Mutating a nanobody against a Streptomyces RelE/ParE family toxin

The target was a type II toxin-antitoxin system toxin of the RelE/ParE family from Streptomyces, possibly a single domain of it.

Target sequence: MFRLIYDPGVEPLHDQLPPAVSHALTVALDAACQDPIGYTEPRGHADEWNRQIRVDGALAMIFVSYGQKTLAVLEILDLS

Starting nanobody, numbered sequentially along the chain: EVQLVESGGGLVQPGGSLRLSCAASGGTSSTNYWGWFRQAPGKEREFVAAIHTLLEDTAYADSVKGRFTISADNSKNTAYLQMNSLKPEDTAVYYCAKLRRGFGYDWGQGTLVTVSS

In silico complex, binder last:
């Protein structure tokens, strides 16, 4: 199980999403921590490290560190 | 707005080495991610290496593991790619990337690496 971290300044972006969007992203991030490949999408290039998570209303950019067992949220885009 | 400028490319013989640099300027970036990608003629751009500077962790494509090393110097806002044991298959335009807020990557213009006898 991977540990979730946010890059500096990113956690407030998650918190500022509309409540339903914020909740959907929380659920999606939790699933990705259980299975990073199964619950993320490629981010333009097919690889295991540069991923994204899309929910209705937001997009999160992810870096997966298999050595540290972390899932880092690099940026969140509010699409709502 | 982040501007990225790659340098250090050139012509090198098989087995040789090159060190690429990518200097970032302008804008404020909240991400700790640097990437290197490459594109050979007629092929899609492919991932080469990445570093997450906060986690101090790296990732490499299988084709370059053990030969290439990515690093970064935050004080110079610069990333590097040390390329050793170069092969003709490594011939490509090399691009550095930095995470662009909300829209994927900022890309440099690229630096050409040619590995040929």
């Amino acid at each position: 199980m991977f540990r979730l971290i946010y890059d500096p300044g990113v956690e407030p972006l998650h918190d500022q999403l509309p409540p339903a969007v914020s909740h959907a992203l929380t659920v999606a991030l939790d699933a990705a921590c259980q299975d990073p490949i199964g619950y993320t999408e490629p981010r333009g290039h097919a690889d295991e490290w540069n991923r994204q998570i899309r929910v209705d209303g937001a997009l999160a950019m992810i870096f997966v560190s298999y050595g540290q067992k972390t899932l880092a949220v690099l940026e969140i885009l509010d699409l709502s | 707005e982040v501007q990225l400028v790659e340098s250090g490319g050139g012509l090198v013989q098989p087995g040789g080495s090159l060190r690429l640099s990518c200097a970032a300027s302008g804008g404020t970036s909240s991400t700790n991610y640097w990437g290197w990608f490459r594109q050979a003629p007629g092929k899609e751009r492919e991932f080469v290496a990445a570093i997450h500077t906060l986690l101090e962790d790296t990732a490499y494509a299988d084709s370059v593991k053990g030969r290439f090393t990515i690093s970064a110097d935050n004080s110079k806002n610069t990333a590097y790619l040390q390329m050793n044991s170069l092969k003709p298959e490594d011939t490509a335009v090399y691009y550095c990337a930095k995470l662009r807020r909300g829209f994927g990557y900022d890309w440099g213009q690229g630096t050409l690496v040619t590995v040929s006898s």

All structures and effects on binding described here came from computation, and none was measured.

The first variant changed Leu55 to Arg in CDR2, which likely disfavored complex formation. The leucine had rested against the target's Ile5, and a long, charged side chain is a poor partner for such a hydrophobic residue. The variant could not be placed reliably on the target, so this explanation was an inference. The starting design remained the parent, the best design so far.

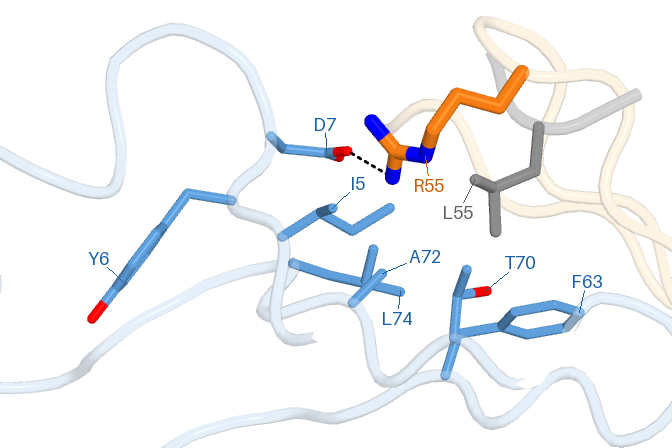
Leu55 to Arg near the target's Ile5, Thr70 and Ala72, with the old side chain gray, the new one orange and target residues blue. The close-ups each come from a single predicted structure, whose polar contacts are dashed; the text follows the consensus of the predictions, so the two can differ.

Once Gly102 was mutated to Ala in CDR3, predicted affinity was lower. The glycine had only grazed the target's Glu75 and Leu77, and the variant had no dependable binding mode. Even a methyl group may have crowded this spot or restricted the loop's backbone.

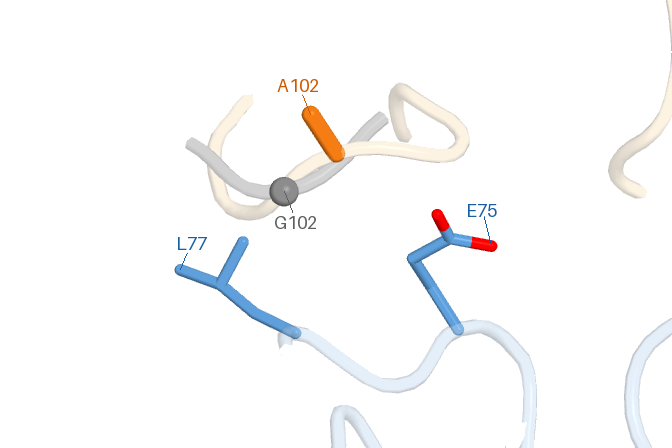
Gly102 to Ala, laid onto the parent's pose, beside the target's Glu75 and Leu77.

Ala50 to Leu, in CDR2, was predicted to weaken binding. The alanine lay just within reach of the target's Phe63. Leucine might have filled a gap there, but the modelled complex became uncertain, suggesting that there was little room. The parent was kept.

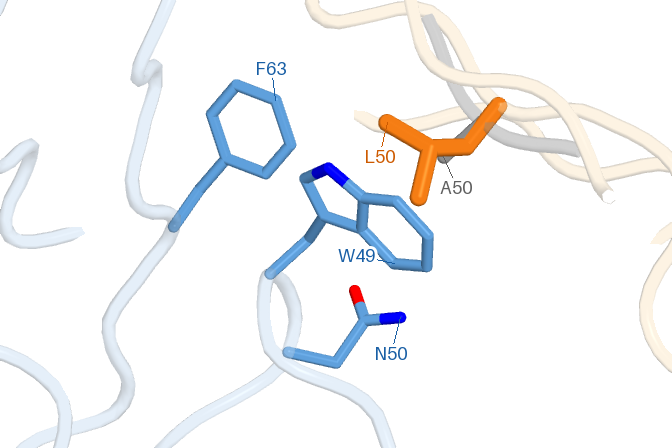
Ala50 to Leu near the target's Trp49, Asn50 and Phe63.

Computed against the parent, Asn32 to Ser in CDR1 was strongly positive for binding. The asparagine had leaned on the target's Asp7 and hydrogen-bonded to it through both side chain and backbone. Serine kept only the backbone bond, while the binder's Leu54 gained contact with the target's Pro8. The smaller residue may have let the two loops settle more comfortably. This variant became the parent.

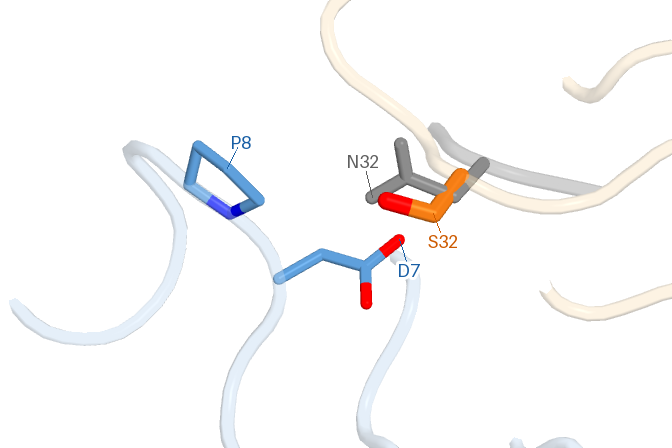
Asn32 to Ser beside the target's Asp7 and Pro8.

Tyr105 to Asn, in CDR3, likely disfavored complex formation. The tyrosine had lain against the target's Arg43 and formed a hydrogen bond with it. Asparagine, probably too short to reach, made no lasting contact, and the binder's Leu55 also lost touch with the target's Thr70.

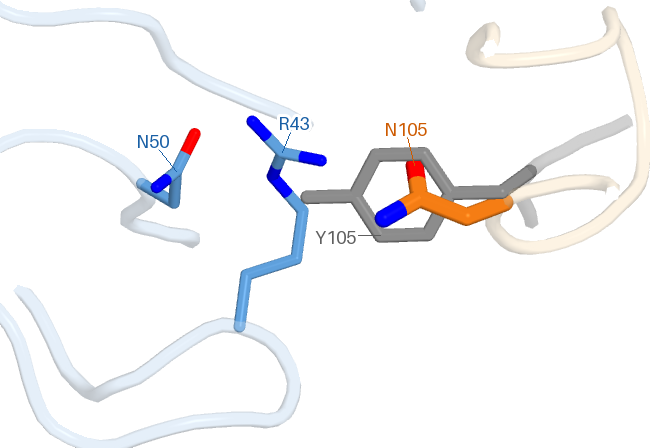
Tyr105 to Asn near the target's Arg43 and Asn50.

With Tyr33 mutated to Ile in CDR1, predicted affinity fell sharply. Tyrosine had served two roles, hydrogen-bonding to the target's Asn50 and packing against its Phe63 and Leu74. No reliable complex emerged with isoleucine, plausibly because it offered neither the hydroxyl nor the broad ring.

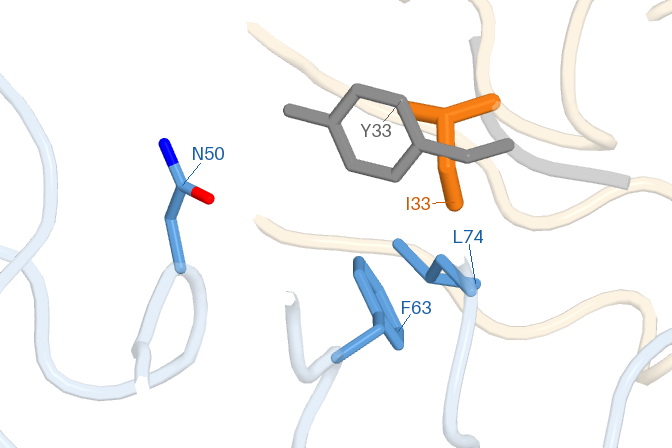
Tyr33 to Ile among the target's Asn50, Phe63 and Leu74.

Gly102 to Tyr was predicted to weaken binding greatly. In the current parent, the glycine backbone formed a hydrogen bond with the target's Glu75. Like the alanine variant, this one lacked a trustworthy pose, consistent with a close approach that left no space for a side chain.

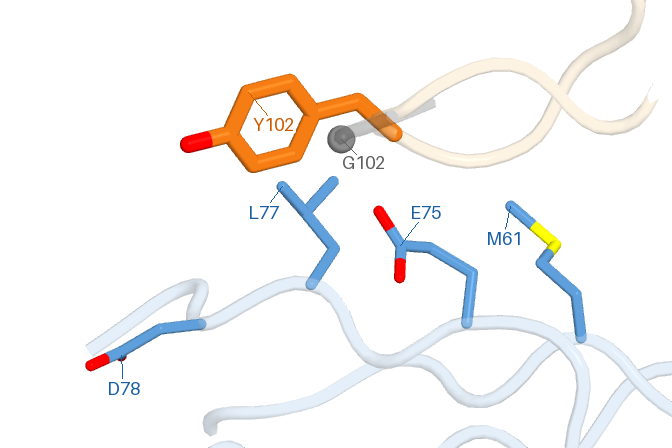
Gly102 to Tyr, laid onto the parent's pose, near the target's Met61, Glu75 and Leu77.

Relative to the parent, the computed effect of Leu55 to Asp was strongly negative for binding. The leucine now touched the target's Ile5 and Thr70, and its backbone bonded to the target's Gln68. Aspartate left the binding mode unresolved. Since both charges had fared badly here, the position appeared to need a nonpolar side chain.

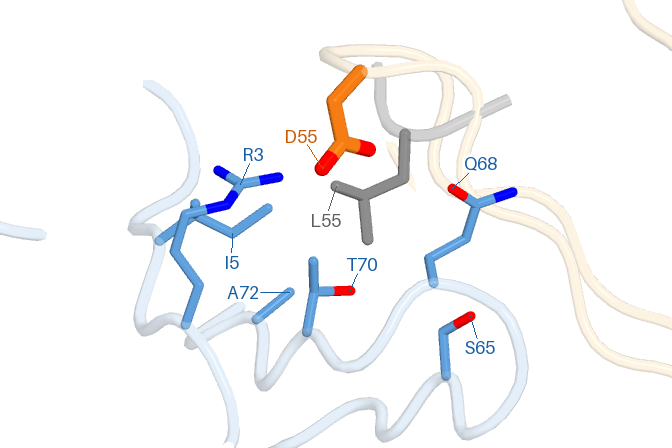
Leu55 to Asp near the target's Ile5, Gln68 and Thr70.

Thr31 to Ile, in CDR1, likely disfavored complex formation. Both residues packed against the target's Leu74, and the binder's Tyr105 even gained contact with the target's Asn50. These contacts did not explain the decline, and the mutation was dropped.

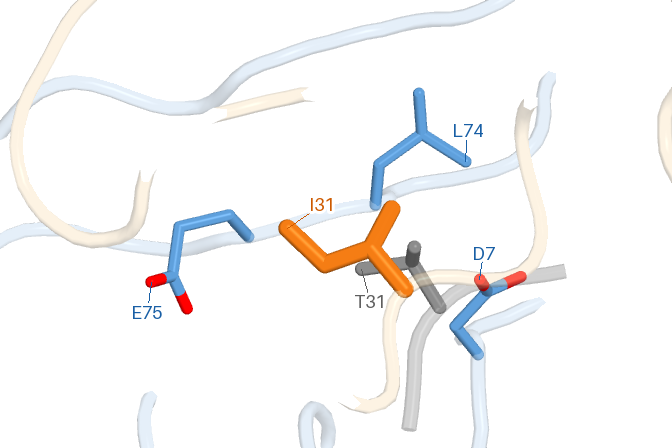
Thr31 to Ile near the target's Asp7, Leu74 and Glu75.

Once Tyr105 was changed to Arg, predicted affinity was much lower, and the nanobody could not be positioned with confidence. Like asparagine, arginine removed the ring that had met the target's Arg43. It presumably added repulsion between two positive charges as well.

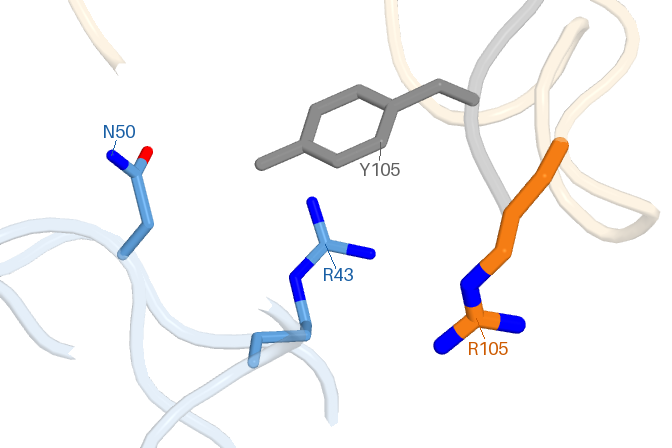
Tyr105 to Arg, laid onto the parent's pose, near the target's Arg43 and Asn50.

Asp57 to Asn, in CDR2, greatly weakened predicted binding. The aspartate had hydrogen-bonded to the target's Ser65 and sat against its Ser65 and Gln68. Asparagine stayed on Gln68 but left Ser65, bonding to the target's Thr70 instead. Elsewhere, the binder's Leu55 lost its links to the target's Gln68 and Thr70, and Tyr105 lost its bond to the target's Arg43. New contacts from the binder's Ala50 and Phe103, to the target's Phe63 and Arg43 respectively, did not compensate. The carboxylate seemed to hold this part of the interface in register.

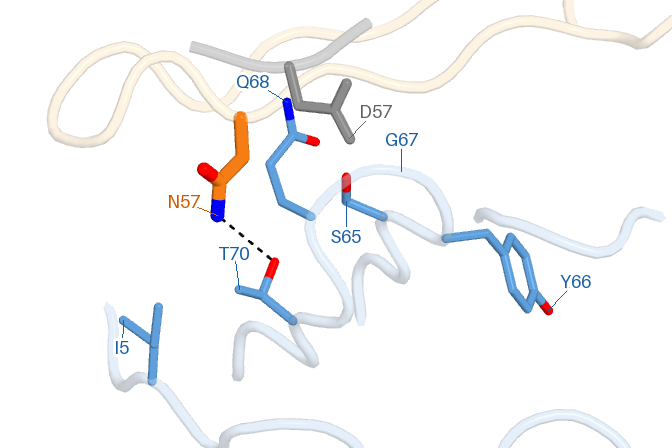
Asp57 to Asn beside the target's Ser65, Gln68 and Thr70.

Computed against the parent, Arg101 to Phe in CDR3 was essentially flat for binding. Arginine had rested on the target's Glu75. Phenylalanine kept that contact, added a backbone hydrogen bond to it and reached the target's Leu77. These gains may have offset the loss of a favorable charge. The parent, still carrying only Asn32 to Ser, was retained.

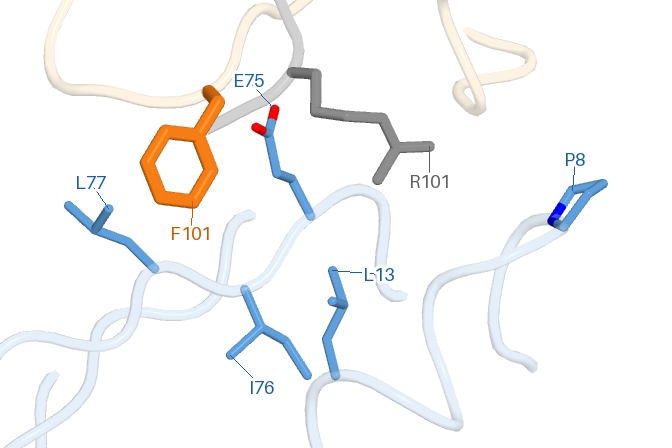
Arg101 to Phe near the target's Glu75 and Leu77.

Leu99 to Pro, in CDR3, likely favored complex formation by a wide margin. In the parent, leucine had contacted the target's Leu74, whereas proline met both its Met61 and Leu74. The binder's Phe103 came to lie against the target's Arg43 as Tyr105 lost its hydrogen bond there. Proline's rigid, nonpolar ring may have fitted this hydrophobic patch while steadying the loop. The mutation was carried forward.

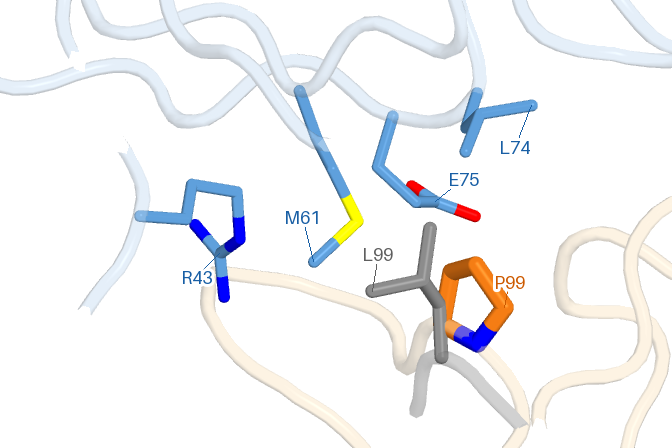
Leu99 to Pro beside the target's Met61 and Leu74.

With Leu54 changed to Ile in CDR2, predicted affinity was about the same. Both isomers rested on the target's Pro8, so the contact seemed indifferent to where the side chain branched. Leucine was kept.

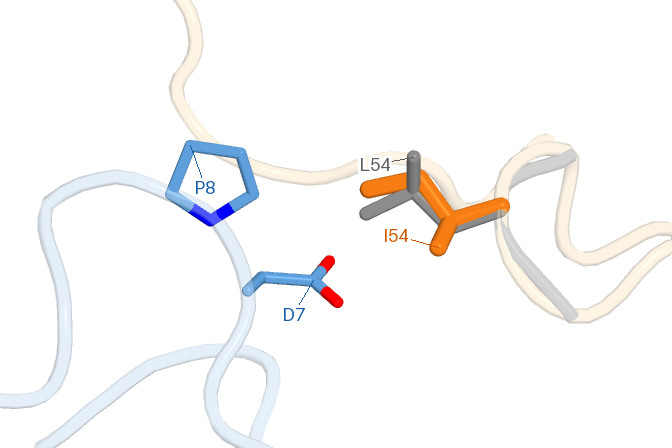
Leu54 to Ile near the target's Asp7 and Pro8.

Arg100 to Ser, in CDR3, was predicted to improve binding. Each residue only brushed the target's Glu75, and the binder's Phe103 lost its contact with the target's Arg43. The contacts gave no clear reason for the gain, although removing a large, little-used side chain may have eased the loop. This variant became the parent.

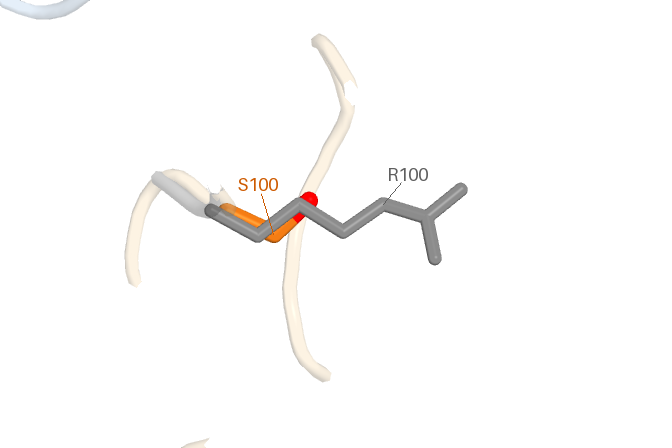
Arg100 to Ser, with no target residue close enough to be drawn.

Compared with that parent, Asp57 to Glu was computed to be strongly negative for binding. The aspartate had hydrogen-bonded to the target's Ser65 and to the backbone of its Gly67. Glutamate lay against the target's Ser65, Gly67 and Gln68 but made neither bond. Together with the asparagine variant, this suggested that both the charge and the short reach of aspartate mattered.

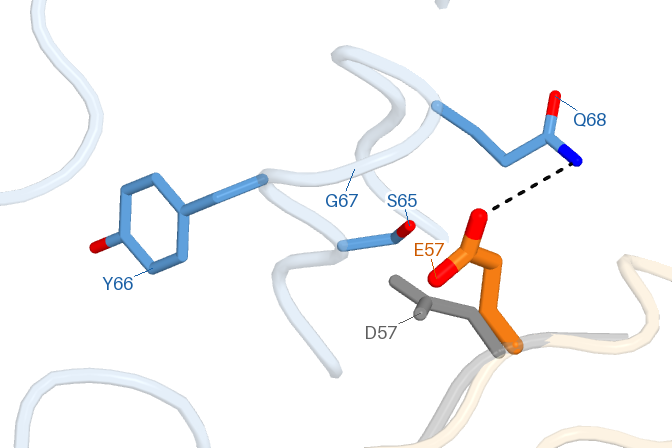
Asp57 to Glu beside the target's Ser65, Gly67 and Gln68.

The best design overall combined Asn32 to Ser, Leu99 to Pro and Arg100 to Ser. It had a confidently modelled interface and was predicted to bind far better than the starting nanobody.

Final sequence: EVQLVESGGGLVQPGGSLRLSCAASGGTSSTSYWGWFRQAPGKEREFVAAIHTLLEDTAYADSVKGRFTISADNSKNTAYLQMNSLKPEDTAVYYCAKPSRGFGYDWGQGTLVTVSS

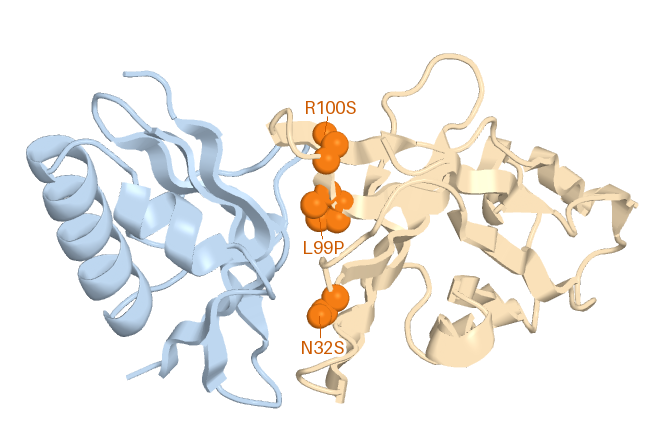
The final complex, with the target pale blue, the binder pale orange and the side chains that differ from the start as orange spheres.

The predictions favored a binder that covered the target's hydrophobic strands and secured their edges with hydrogen bonds. At the center, they favored Tyr33, bonded to the target's Asn50 with its ring on Phe63 and Leu74, and a compact Pro99 on the target's Met61 and Leu74. In CDR2, they favored a nonpolar residue at 55 against the target's Ile5, leucine or isoleucine at 54 against its Pro8, and specifically aspartate at 57 for its Ser65 and Gly67. The target's Asp7 was held by the binder's Thr31, His52 and the backbone of a small Ser32. The binder's Phe47 and Ala59 covered the target's Trp49, and Phe103 spread over the target's Gln52, Leu59, Ala60, Met61 and Leu77, although these binder residues were never varied.

Elsewhere in the binder, the predictions preferred serine to arginine at 100, tolerated arginine or phenylalanine at 101, and preferred tyrosine at 105 when last tested, before it lost its bond to the target's Arg43. They argued against a charge at 55, added bulk at 50 or 102, isoleucine at 31 or 33, and even conservative replacements of Asp57.